A nanobody against a Halovivax small heat shock protein

The surface covered by this nanobody lay along two short strands of its target, a small heat shock protein chaperone from Halovivax, and extended over the neighbouring loops and a turn of helix. It was an acidic patch, with aspartates and a glutamate set among small aliphatic residues.

Target sequence: MAGIRDALRELPSDVFYDLLADEDAYLLVVDLPGVSATTLDVTVDAGALHVDATRELTHPDDFEYVEENRPDRRELTISLPDDADGDAVETDIDRGVLEVTIPKLDATAIDVVDEDGAT

Starting nanobody, a VHH of 126 residues: EVQLLESGGGLVQAGDSLRLSCAASGRTSSIKTMGWFRQAPGKEREFVAAIRLKIGRTYYADSVKGRFTISRDNAKNTVYLQMNSLKPEDTAIYYCAAVVDKIVLNVDKAYLWDYWGQGTQVTVSS

Here is the predicted structure of the unmutated complex.
Amino acid sequence: MAGIRDALRELPSDVFYDLLADEDAYLLVVDLPGVSATTLDVTVDAGALHVDATRELTHPDDFEYVEENRPDRRELTISLPDDADGDAVETDIDRGVLEVTIPKLDATAIDVVDEDGAT
Amino acid sequence: EVQLLESGGGLVQAGDSLRLSCAASGRTSSIKTMGWFRQAPGKEREFVAAIRLKIGRTYYADSVKGRFTISRDNAKNTVYLQMNSLKPEDTAIYYCAAVVDKIVLNVDKAYLWDYWGQGTQVTVSS
């Protein structure tokens, strides 16, 4: 838990999220306005969740920017909790809301090196 | 290094079935996901199906759902694509692919896949 909470606190102040948990999994919810499945890359590598999200740029042709304050792209790296099963992570994005389901490892699986060792 | 070898392609009639195999060799313990893409002449390579090897979760392109089934034999480092009710639109070179060391959640994006086989031709006559 501590690692992921620390990583989430270091996100930019305009990245809004919730972190939920039950006994089997964590659920991370992240607001990514204007991002869709086609403009989102999510991977899990070395105990970290990597999110590369690009906002779809739409505005009427007749308008020109006077102020442009919304970032086009976000690259987020979020350390997973030590008890996370990174191989079982799933994501869904709908209407700019990314949901990341992070199953927990069985406590036995965390503590077990290959018990036979023969191979 | 991972090597992927497809087999099972051929010429069939519309409505027939065909089973593709992809055998992995080399650093196979690092493989997290295996899957199939296909490429018809003049088109970009498109996603067909994938399976996450540890948990068995499967993914399918909408165009093949209900007709194609991906499965695995982890002991043989092999995945299979059972293709039923084949249509002329399924004609393509089918490529086996693998993701190593990481989990990619948006499996349909070809540029996120690390290793590719040489492909096997599937031709479906009407």
């Amino acid at each position: 838990m501590a690692g992921i909470r620390d990583a989430l606190r270091e996100l930019p102040s305009d990245v809004f999220y919730d972190l939920l948990a039950d006994e089997d999994a964590y659920l991370l919810v992240v607001d990514l306005p204007g991002v869709s499945a086609t403009t989102l890359d999510v991977t899990v590598d070395a105990g970290a969740l990597h999110v590369d999200a690009t906002r779809e740029l739409t505005h009427p042709d007749d308008f020109e920017y006077v102020e442009e304050n919304r970032p086009d792209r976000r690259e987020l790296t979020i350390s997973l909790p030590d008890d996370a099963d990174g191989d079982a992570v799933e994501t869904d994005i709908d209407r700019g809301v990314l949901e990341v389901t992070i199953p927990k490892l069985d406590a036995t699986a965390i503590d077990v090196v290959d018990e036979d060792g023969a191979t | 290094e991972v090597q992927l070898l497809e087999s099972g392609g051929g010429l069939v009639q519309a409505g027939d079935s065909l089973r593709l195999s992809c055998a992995a060799s080399g650093r196979t313990s690092s493989i997290k996901t295996m899957g199939w893409f296909r490429q018809a002449p003049g088109k970009e390579r498109e996603f067909v199906a994938a399976i996450r090897l540890k948990i068995g979760r499967t993914y399918y392109a909408d165009s093949v759902k209900g007709r194609f089934t991906i499965s695995r034999d982890n002991a043989k480092n092999t995945v299979y694509l059972q293709m039923n009710s084949l249509k002329p639109e399924d004609t393509a070179i089918y490529y086996c692919a693998a993701v190593v060391d990481k989990i990619v959640l948006n499996v349909d994006k070809a540029y996120l896949w690390d290793y590719w086989g040489q492909g096997t031709q599937v031709t479906v006559s009407s």

Residues are numbered sequentially along each chain, with no antibody scheme applied. In the starting model, the binder's CDR3 ran alongside the target strand from L40 to D45, while CDR1 and CDR2 faced the target stretch from D85 to E90. All structures and binding outcomes here were predicted by computation, and none was measured. Each design made one swap in the parent, meaning the best design up to that point, and was compared with it.

1. The first swap was I to S at position 55, in CDR2, where the isoleucine had rested against the target's A88. Computed binding went down. Serine only grazed the target's D87, and binder K54 lost its salt bridge to D85. New contacts elsewhere, including a hydrogen bond from binder Y59 to E90, did not compensate. A small polar side chain was probably a poor cover for the alanine's methyl group.

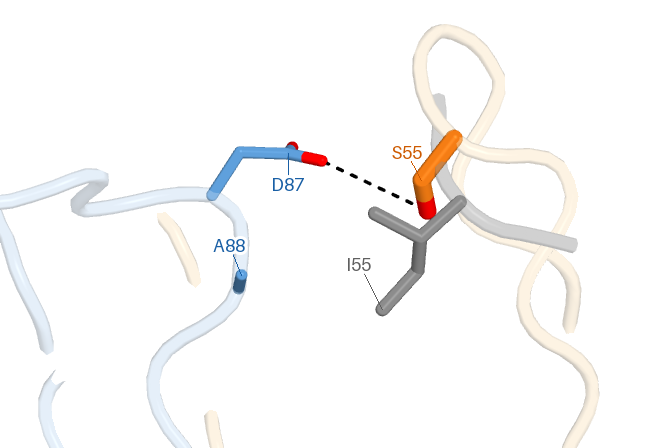
I to S at position 55 near target D87 and A88, with the old side chain gray, the new one orange and target residues blue, as in all close-ups. In every panel, a dashed line is a polar contact in that particular model; only those that persist from model to model count as bonds in the text.

2. Also in CDR2, R to W at position 57 replaced an arginine that had formed a salt bridge with the target's E90. This design underperformed in silico. The tryptophan lay against A88 and E90 but offered no charge, and the salt bridges from binder K32 to D87 and binder K54 to D85 also disappeared. Aromatic surface was apparently a poor exchange for ion pairing.

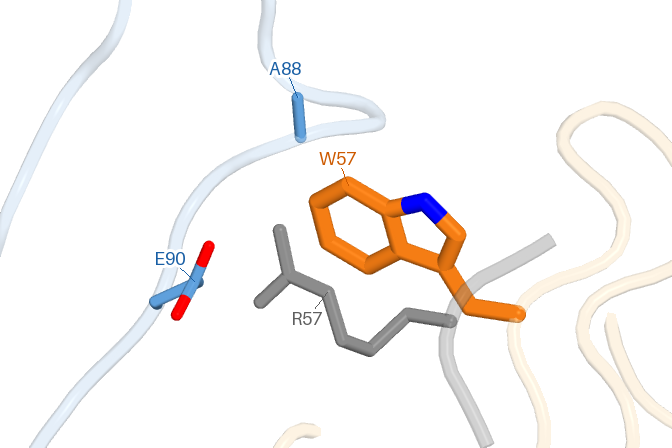
R to W at position 57, with target A88 and E90.

3. I to L at position 55 exchanged the residue touching the target's A88 for its isomer. The result was a predicted loss. Leucine still reached A88, but the bridge from binder K54 to D85 was lost, as it had been with serine. Hydrophobicity alone was therefore not enough, and isoleucine's beta-branched shape may have helped to position the neighbouring lysine.

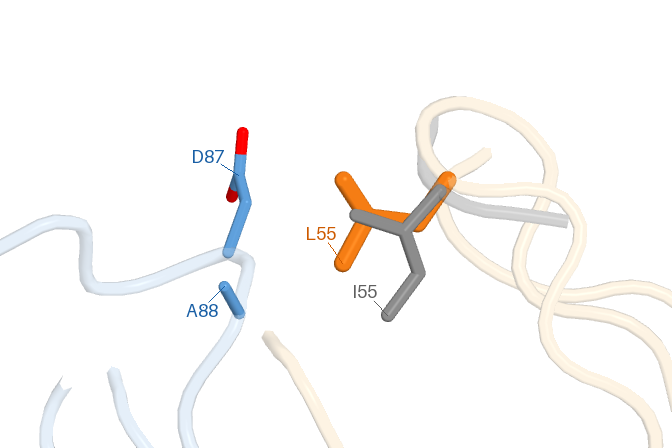
I to L at position 55, beside target D87 and A88.

4. In CDR3, K to F at position 109 removed a lysine that had hydrogen bonded to the target backbone at A37, T38 and L40 and paired with D41. The design ranked worse. Phenylalanine only brushed T38 and L40, and binder N106 lost its hydrogen bond to the V42 backbone. Backbone carbonyls and a carboxylate make a natural site for an ammonium group, and the ring presumably left them unsatisfied.

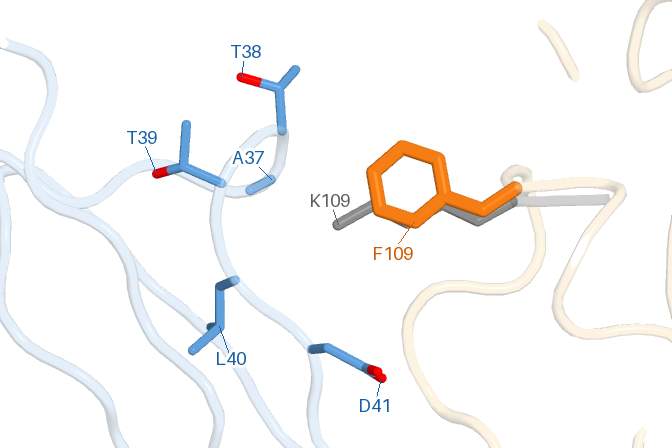
K to F at position 109, with the target segment from A37 to D41.

5. Further along CDR3, L to N at position 112 changed a residue in only marginal contact with the target's D41. Computed binding went up, and this design became the parent. The asparagine was just as peripheral. Binder I55 gained contact with E90, while binder K109 lost its hydrogen bond to T38 and its salt bridge to D41. These mixed changes did not explain the gain.

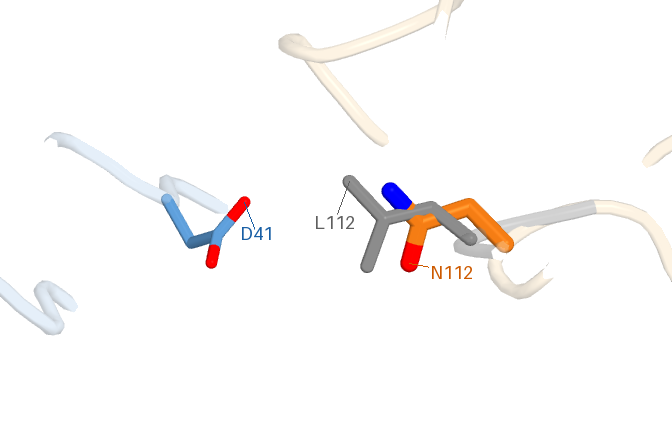
L to N at position 112, near target D41.

6. R to Y at position 52 replaced the CDR2 arginine that had hydrogen bonded to the target backbone at D87 and V89. Against the new parent, this was a predicted loss. Tyrosine found no stable contact. Binder R57 picked up backbone hydrogen bonds at A88 and V89, and binder K54 traded its bridge with D85 for one with D87. The rearranged loop seemingly could not replace a guanidinium group that spanned neighbouring carbonyls.

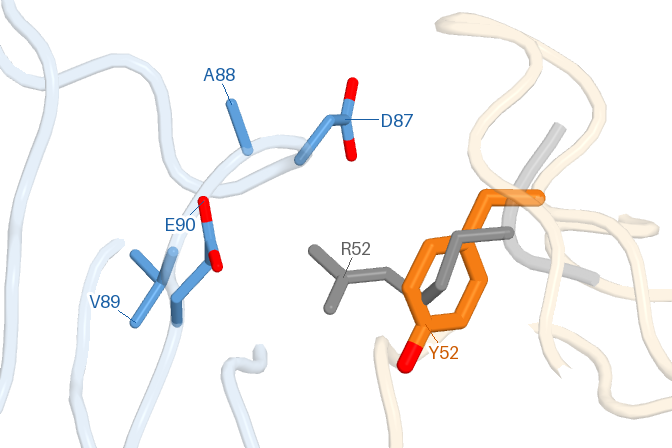
R to Y at position 52, with target D87, A88, V89 and E90.

7. R to T at position 52 put a much smaller residue in place of the same arginine, with its bonds to the target's D87 and V89 backbone. It underperformed the parent in silico. Threonine made no lasting contact either, and binder K54 and R57 shifted much as before. Since both a large and a small replacement lost the interaction, arginine's particular combination of reach, charge and hydrogen bond donors was probably what counted.

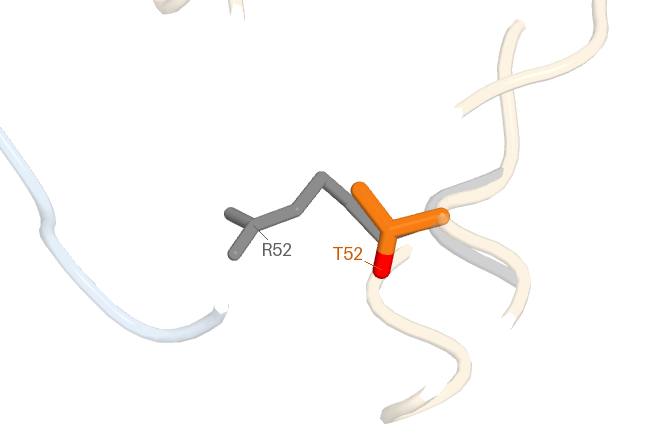
R to T at position 52, with the old binder superimposed on the new pose and no target residue near enough to draw.

8. V to Y at position 104 altered the CDR3 residue that had leaned on the target's T43. Computed binding fell sharply. Tyrosine kept that contact, and the only interaction lost was the hydrogen bond from binder Y111 to D41, which hardly accounted for so large a drop. Valine favours an extended backbone, so it may have supported the strand pairing made by its neighbours on either side.

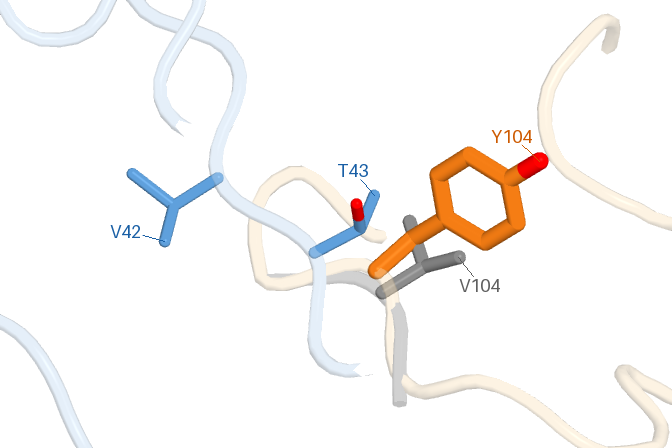
V to Y at position 104, with target V42 and T43.

9. Next came I to Y at position 103. This isoleucine had made a main-chain hydrogen bond with the target's V44 and had also touched D87, linking both halves of the site. The design ranked far worse. The prediction no longer placed the binder reliably, so no new contacts could be read. The ring may have been too large for the space between the target's strand and helical turn.

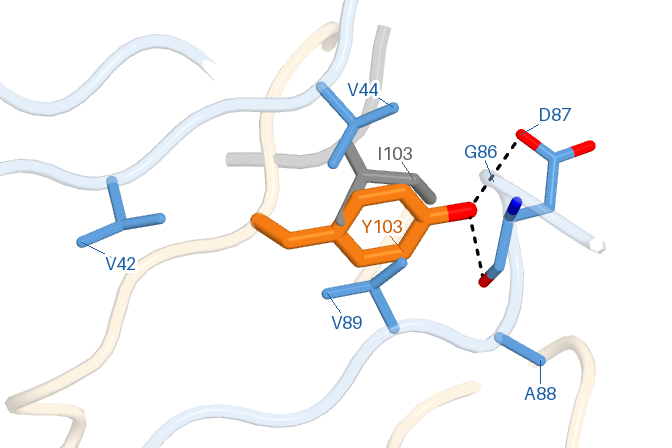
I to Y at position 103, among target V42, V44 and G86 to V89.

10. R to H at position 57 again changed the salt-bridge partner of the target's E90. A predicted loss followed. Histidine hydrogen bonded to E90, but it is shorter than arginine and mostly neutral. Taken with the tryptophan result, this suggested that the glutamate was best met by a full positive charge.

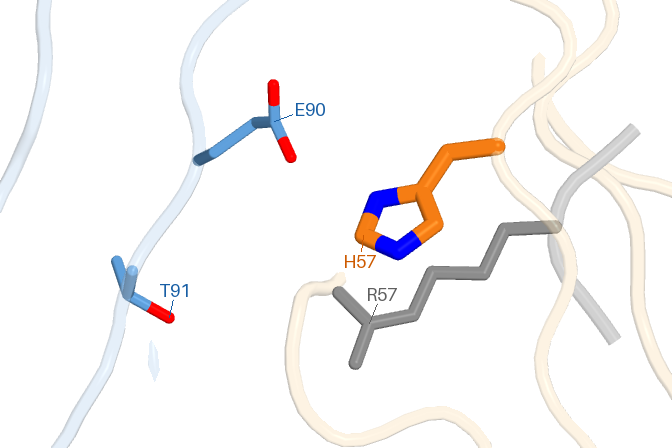
R to H at position 57, with target E90 and T91.

11. K to H at position 102 replaced a CDR3 lysine lying against the target's D45. The design ranked worse. Histidine retained the contact, and binder K109 even recovered its bridge to D41, so the contacts gave no clear reason. The lysine had formed no salt bridge, but its charge may still have been useful near an aspartate.

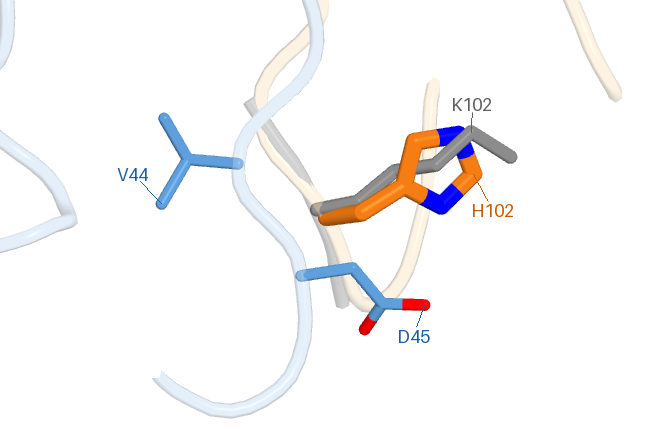
K to H at position 102, beside target V44 and D45.

12. Back in CDR2, K to R at position 54 lengthened a side chain that, in the parent, bridged to the target's D85 and lay against D87. This design outperformed the parent in silico and took its place, carrying N112 forward. Arginine formed salt bridges with both D85 and D87, probably because its broad guanidinium group could serve neighbouring carboxylates at once. In CDR3, L105, K109 and Y111 also gained contact with the target's E90, T38 and D41 respectively, while binder K32 and I55 lost some packing.

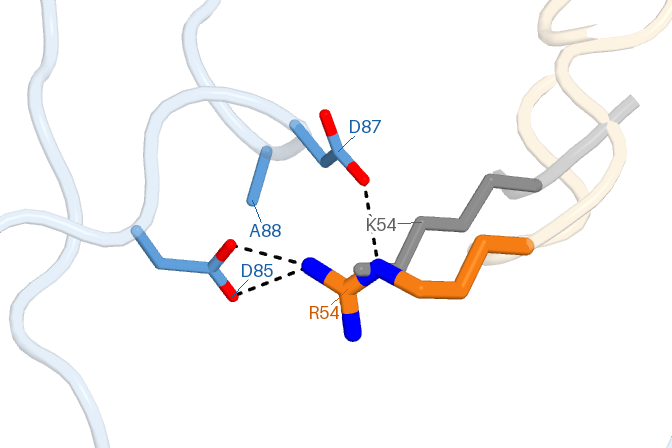
K to R at position 54, with target D85, D87 and A88.

13. I to P at position 103 returned to the residue that paired with the target's V44 backbone and touched D87. The predicted loss was large, and the model gave no trustworthy arrangement of the complex. Proline lacks an amide hydrogen and restricts the backbone, so it probably disrupted strand pairing. Together with tyrosine, it suggested that this position needed both a regular backbone and a side chain of suitable size.

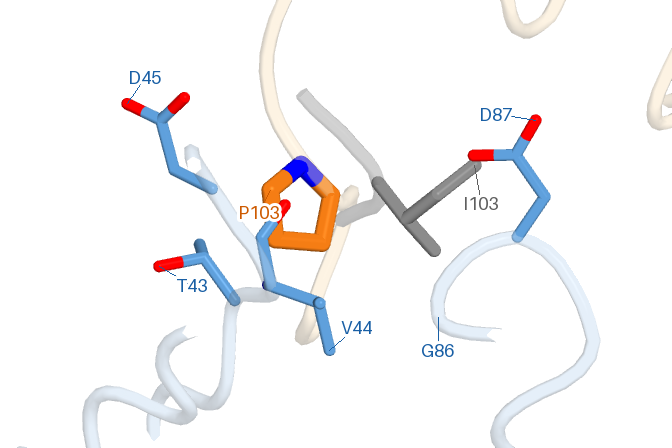
I to P at position 103, with the variant superimposed on the earlier design's pose beside target T43 to D45, G86 and D87.

14. R to Q at position 54 put a neutral amide where arginine had bridged the target's D85 and D87. Computed binding went down steeply. Glutamine still lay against D87, but the salt bridges were gone. Across lysine, arginine and glutamine, the pattern pointed to positive charge as the main requirement, with arginine's geometry an added benefit.

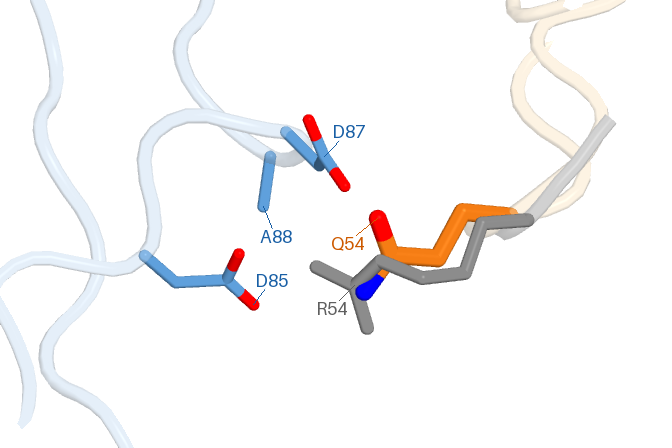
R to Q at position 54, with target D85, D87 and A88.

15. D to T at position 101 removed a negative charge from CDR3, at a residue that had only skimmed the target's D45. The design ranked about level with the parent and was not kept. Threonine was equally marginal. Removing an acid near another acid might have relieved repulsion, but this position was probably too peripheral for that to matter.

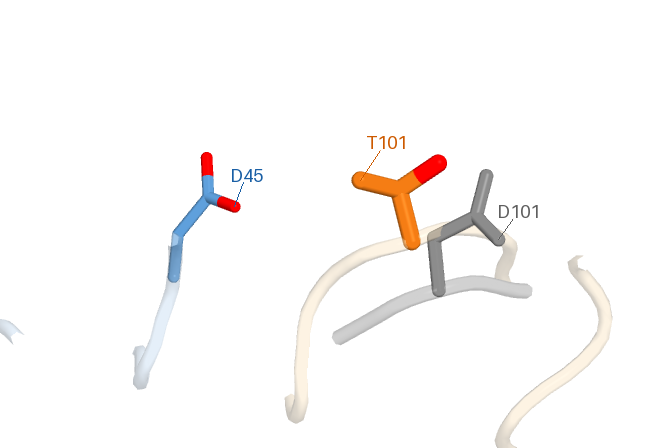
D to T at position 101, near target D45.

16. N to F at position 112 placed a ring where asparagine had been in slight contact with the target's D41. Computed binding was essentially unchanged, and the parent kept its asparagine. Phenylalanine lay against D41 and T43, yet the added contact brought no advantage. Because it matched asparagine despite being hydrophobic, the earlier gain over leucine could not be put down simply to polarity.

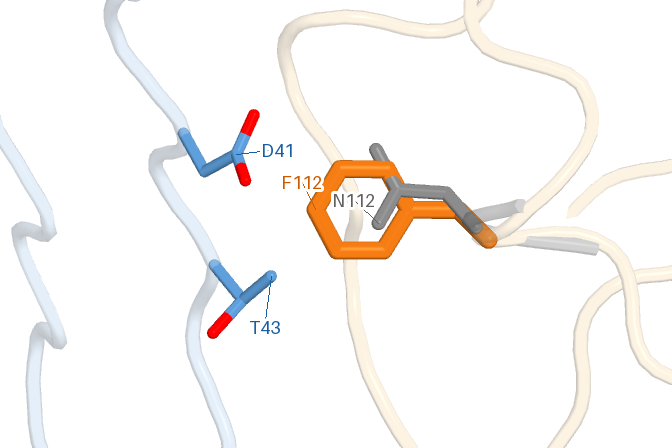
N to F at position 112, with target D41 and T43.

17. N to F at position 106 replaced a CDR3 asparagine that had hydrogen bonded to the target backbone at L40 and V42 and touched D41. The swap gave a predicted gain, and the design became the parent, retaining R54 and N112. The ring settled against A37, L40, D41, V42 and T91, reaching across both target strands. Burying this largely nonpolar patch probably repaid the lost hydrogen bonds.

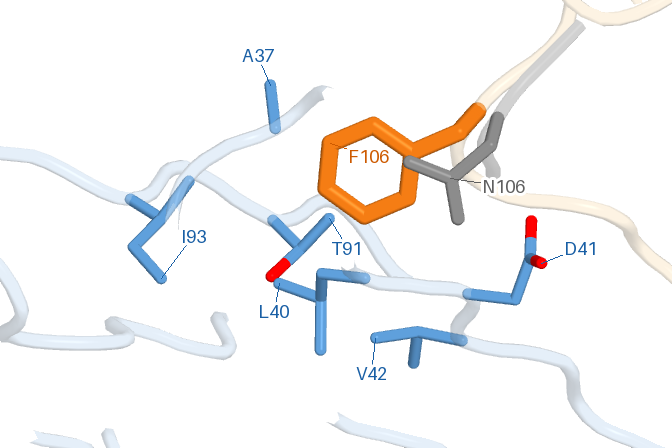
N to F at position 106, among target A37, L40, D41, V42, T91 and I93.

18. In CDR1, K to Y at position 32 removed a lysine that had formed a salt bridge with the target's D87. The design underperformed badly in silico and was dropped. The binder's placement became too uncertain to assign contacts. Loss of charge beside D87 was a plausible cause, although the ring's bulk could also have disturbed the adjacent loops.

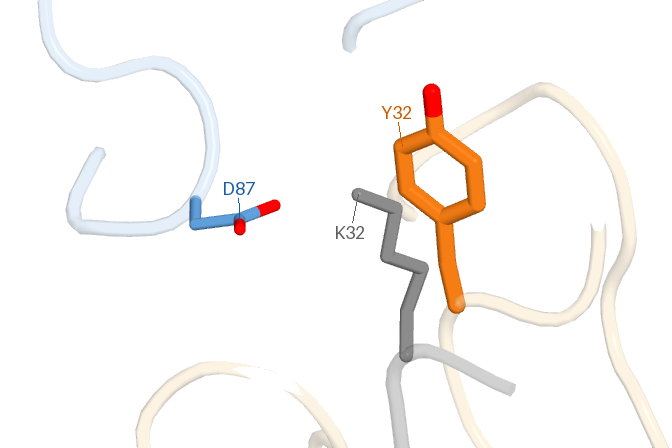
K to Y at position 32, with target D87.

The best design overall was design 17, which combined L to N at position 112, K to R at position 54 and N to F at position 106. It ranked far better than the starting nanobody, and its interface was predicted with confidence. In this model, binder K109 again bridged to D41, and binder N112 hydrogen bonded to the same aspartate.

Final sequence: EVQLLESGGGLVQAGDSLRLSCAASGRTSSIKTMGWFRQAPGKEREFVAAIRLRIGRTYYADSVKGRFTISRDNAKNTVYLQMNSLKPEDTAIYYCAAVVDKIVLFVDKAYNWDYWGQGTQVTVSS

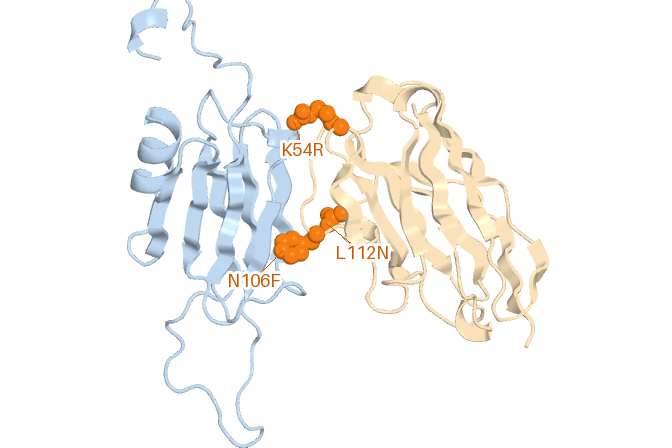
The whole final complex, with the target pale blue, the binder pale orange and the side chains that differ from the start as orange spheres.

For this target, the predictions favoured a strand-like CDR3 flanked by positive charge. Binder I103 and L105 paired with the target backbone at V44 and V42, and compact, branched side chains were preferred at 103 and 104. Tyrosine at either position, or proline at 103, brought large predicted losses. L105 was never varied, so its importance rested on its contacts alone. The one place where an introduced ring improved computed binding was 106, over the target's A37, L40, V42 and T91.

Around that strand, the predictions favoured K32 for the target's D87, R54 for D85 and D87, R57 for E90, and K102 beside D45. R52 and K109 supplied charged donors to exposed target backbone, and isoleucine at 55 was preferred over A88. The peripheral positions 101 and 112 were more tolerant. The swaps to avoid were those that neutralised a basic interface residue or disturbed the paired strand, since every such change lowered computed binding, even when the replacement still touched the target.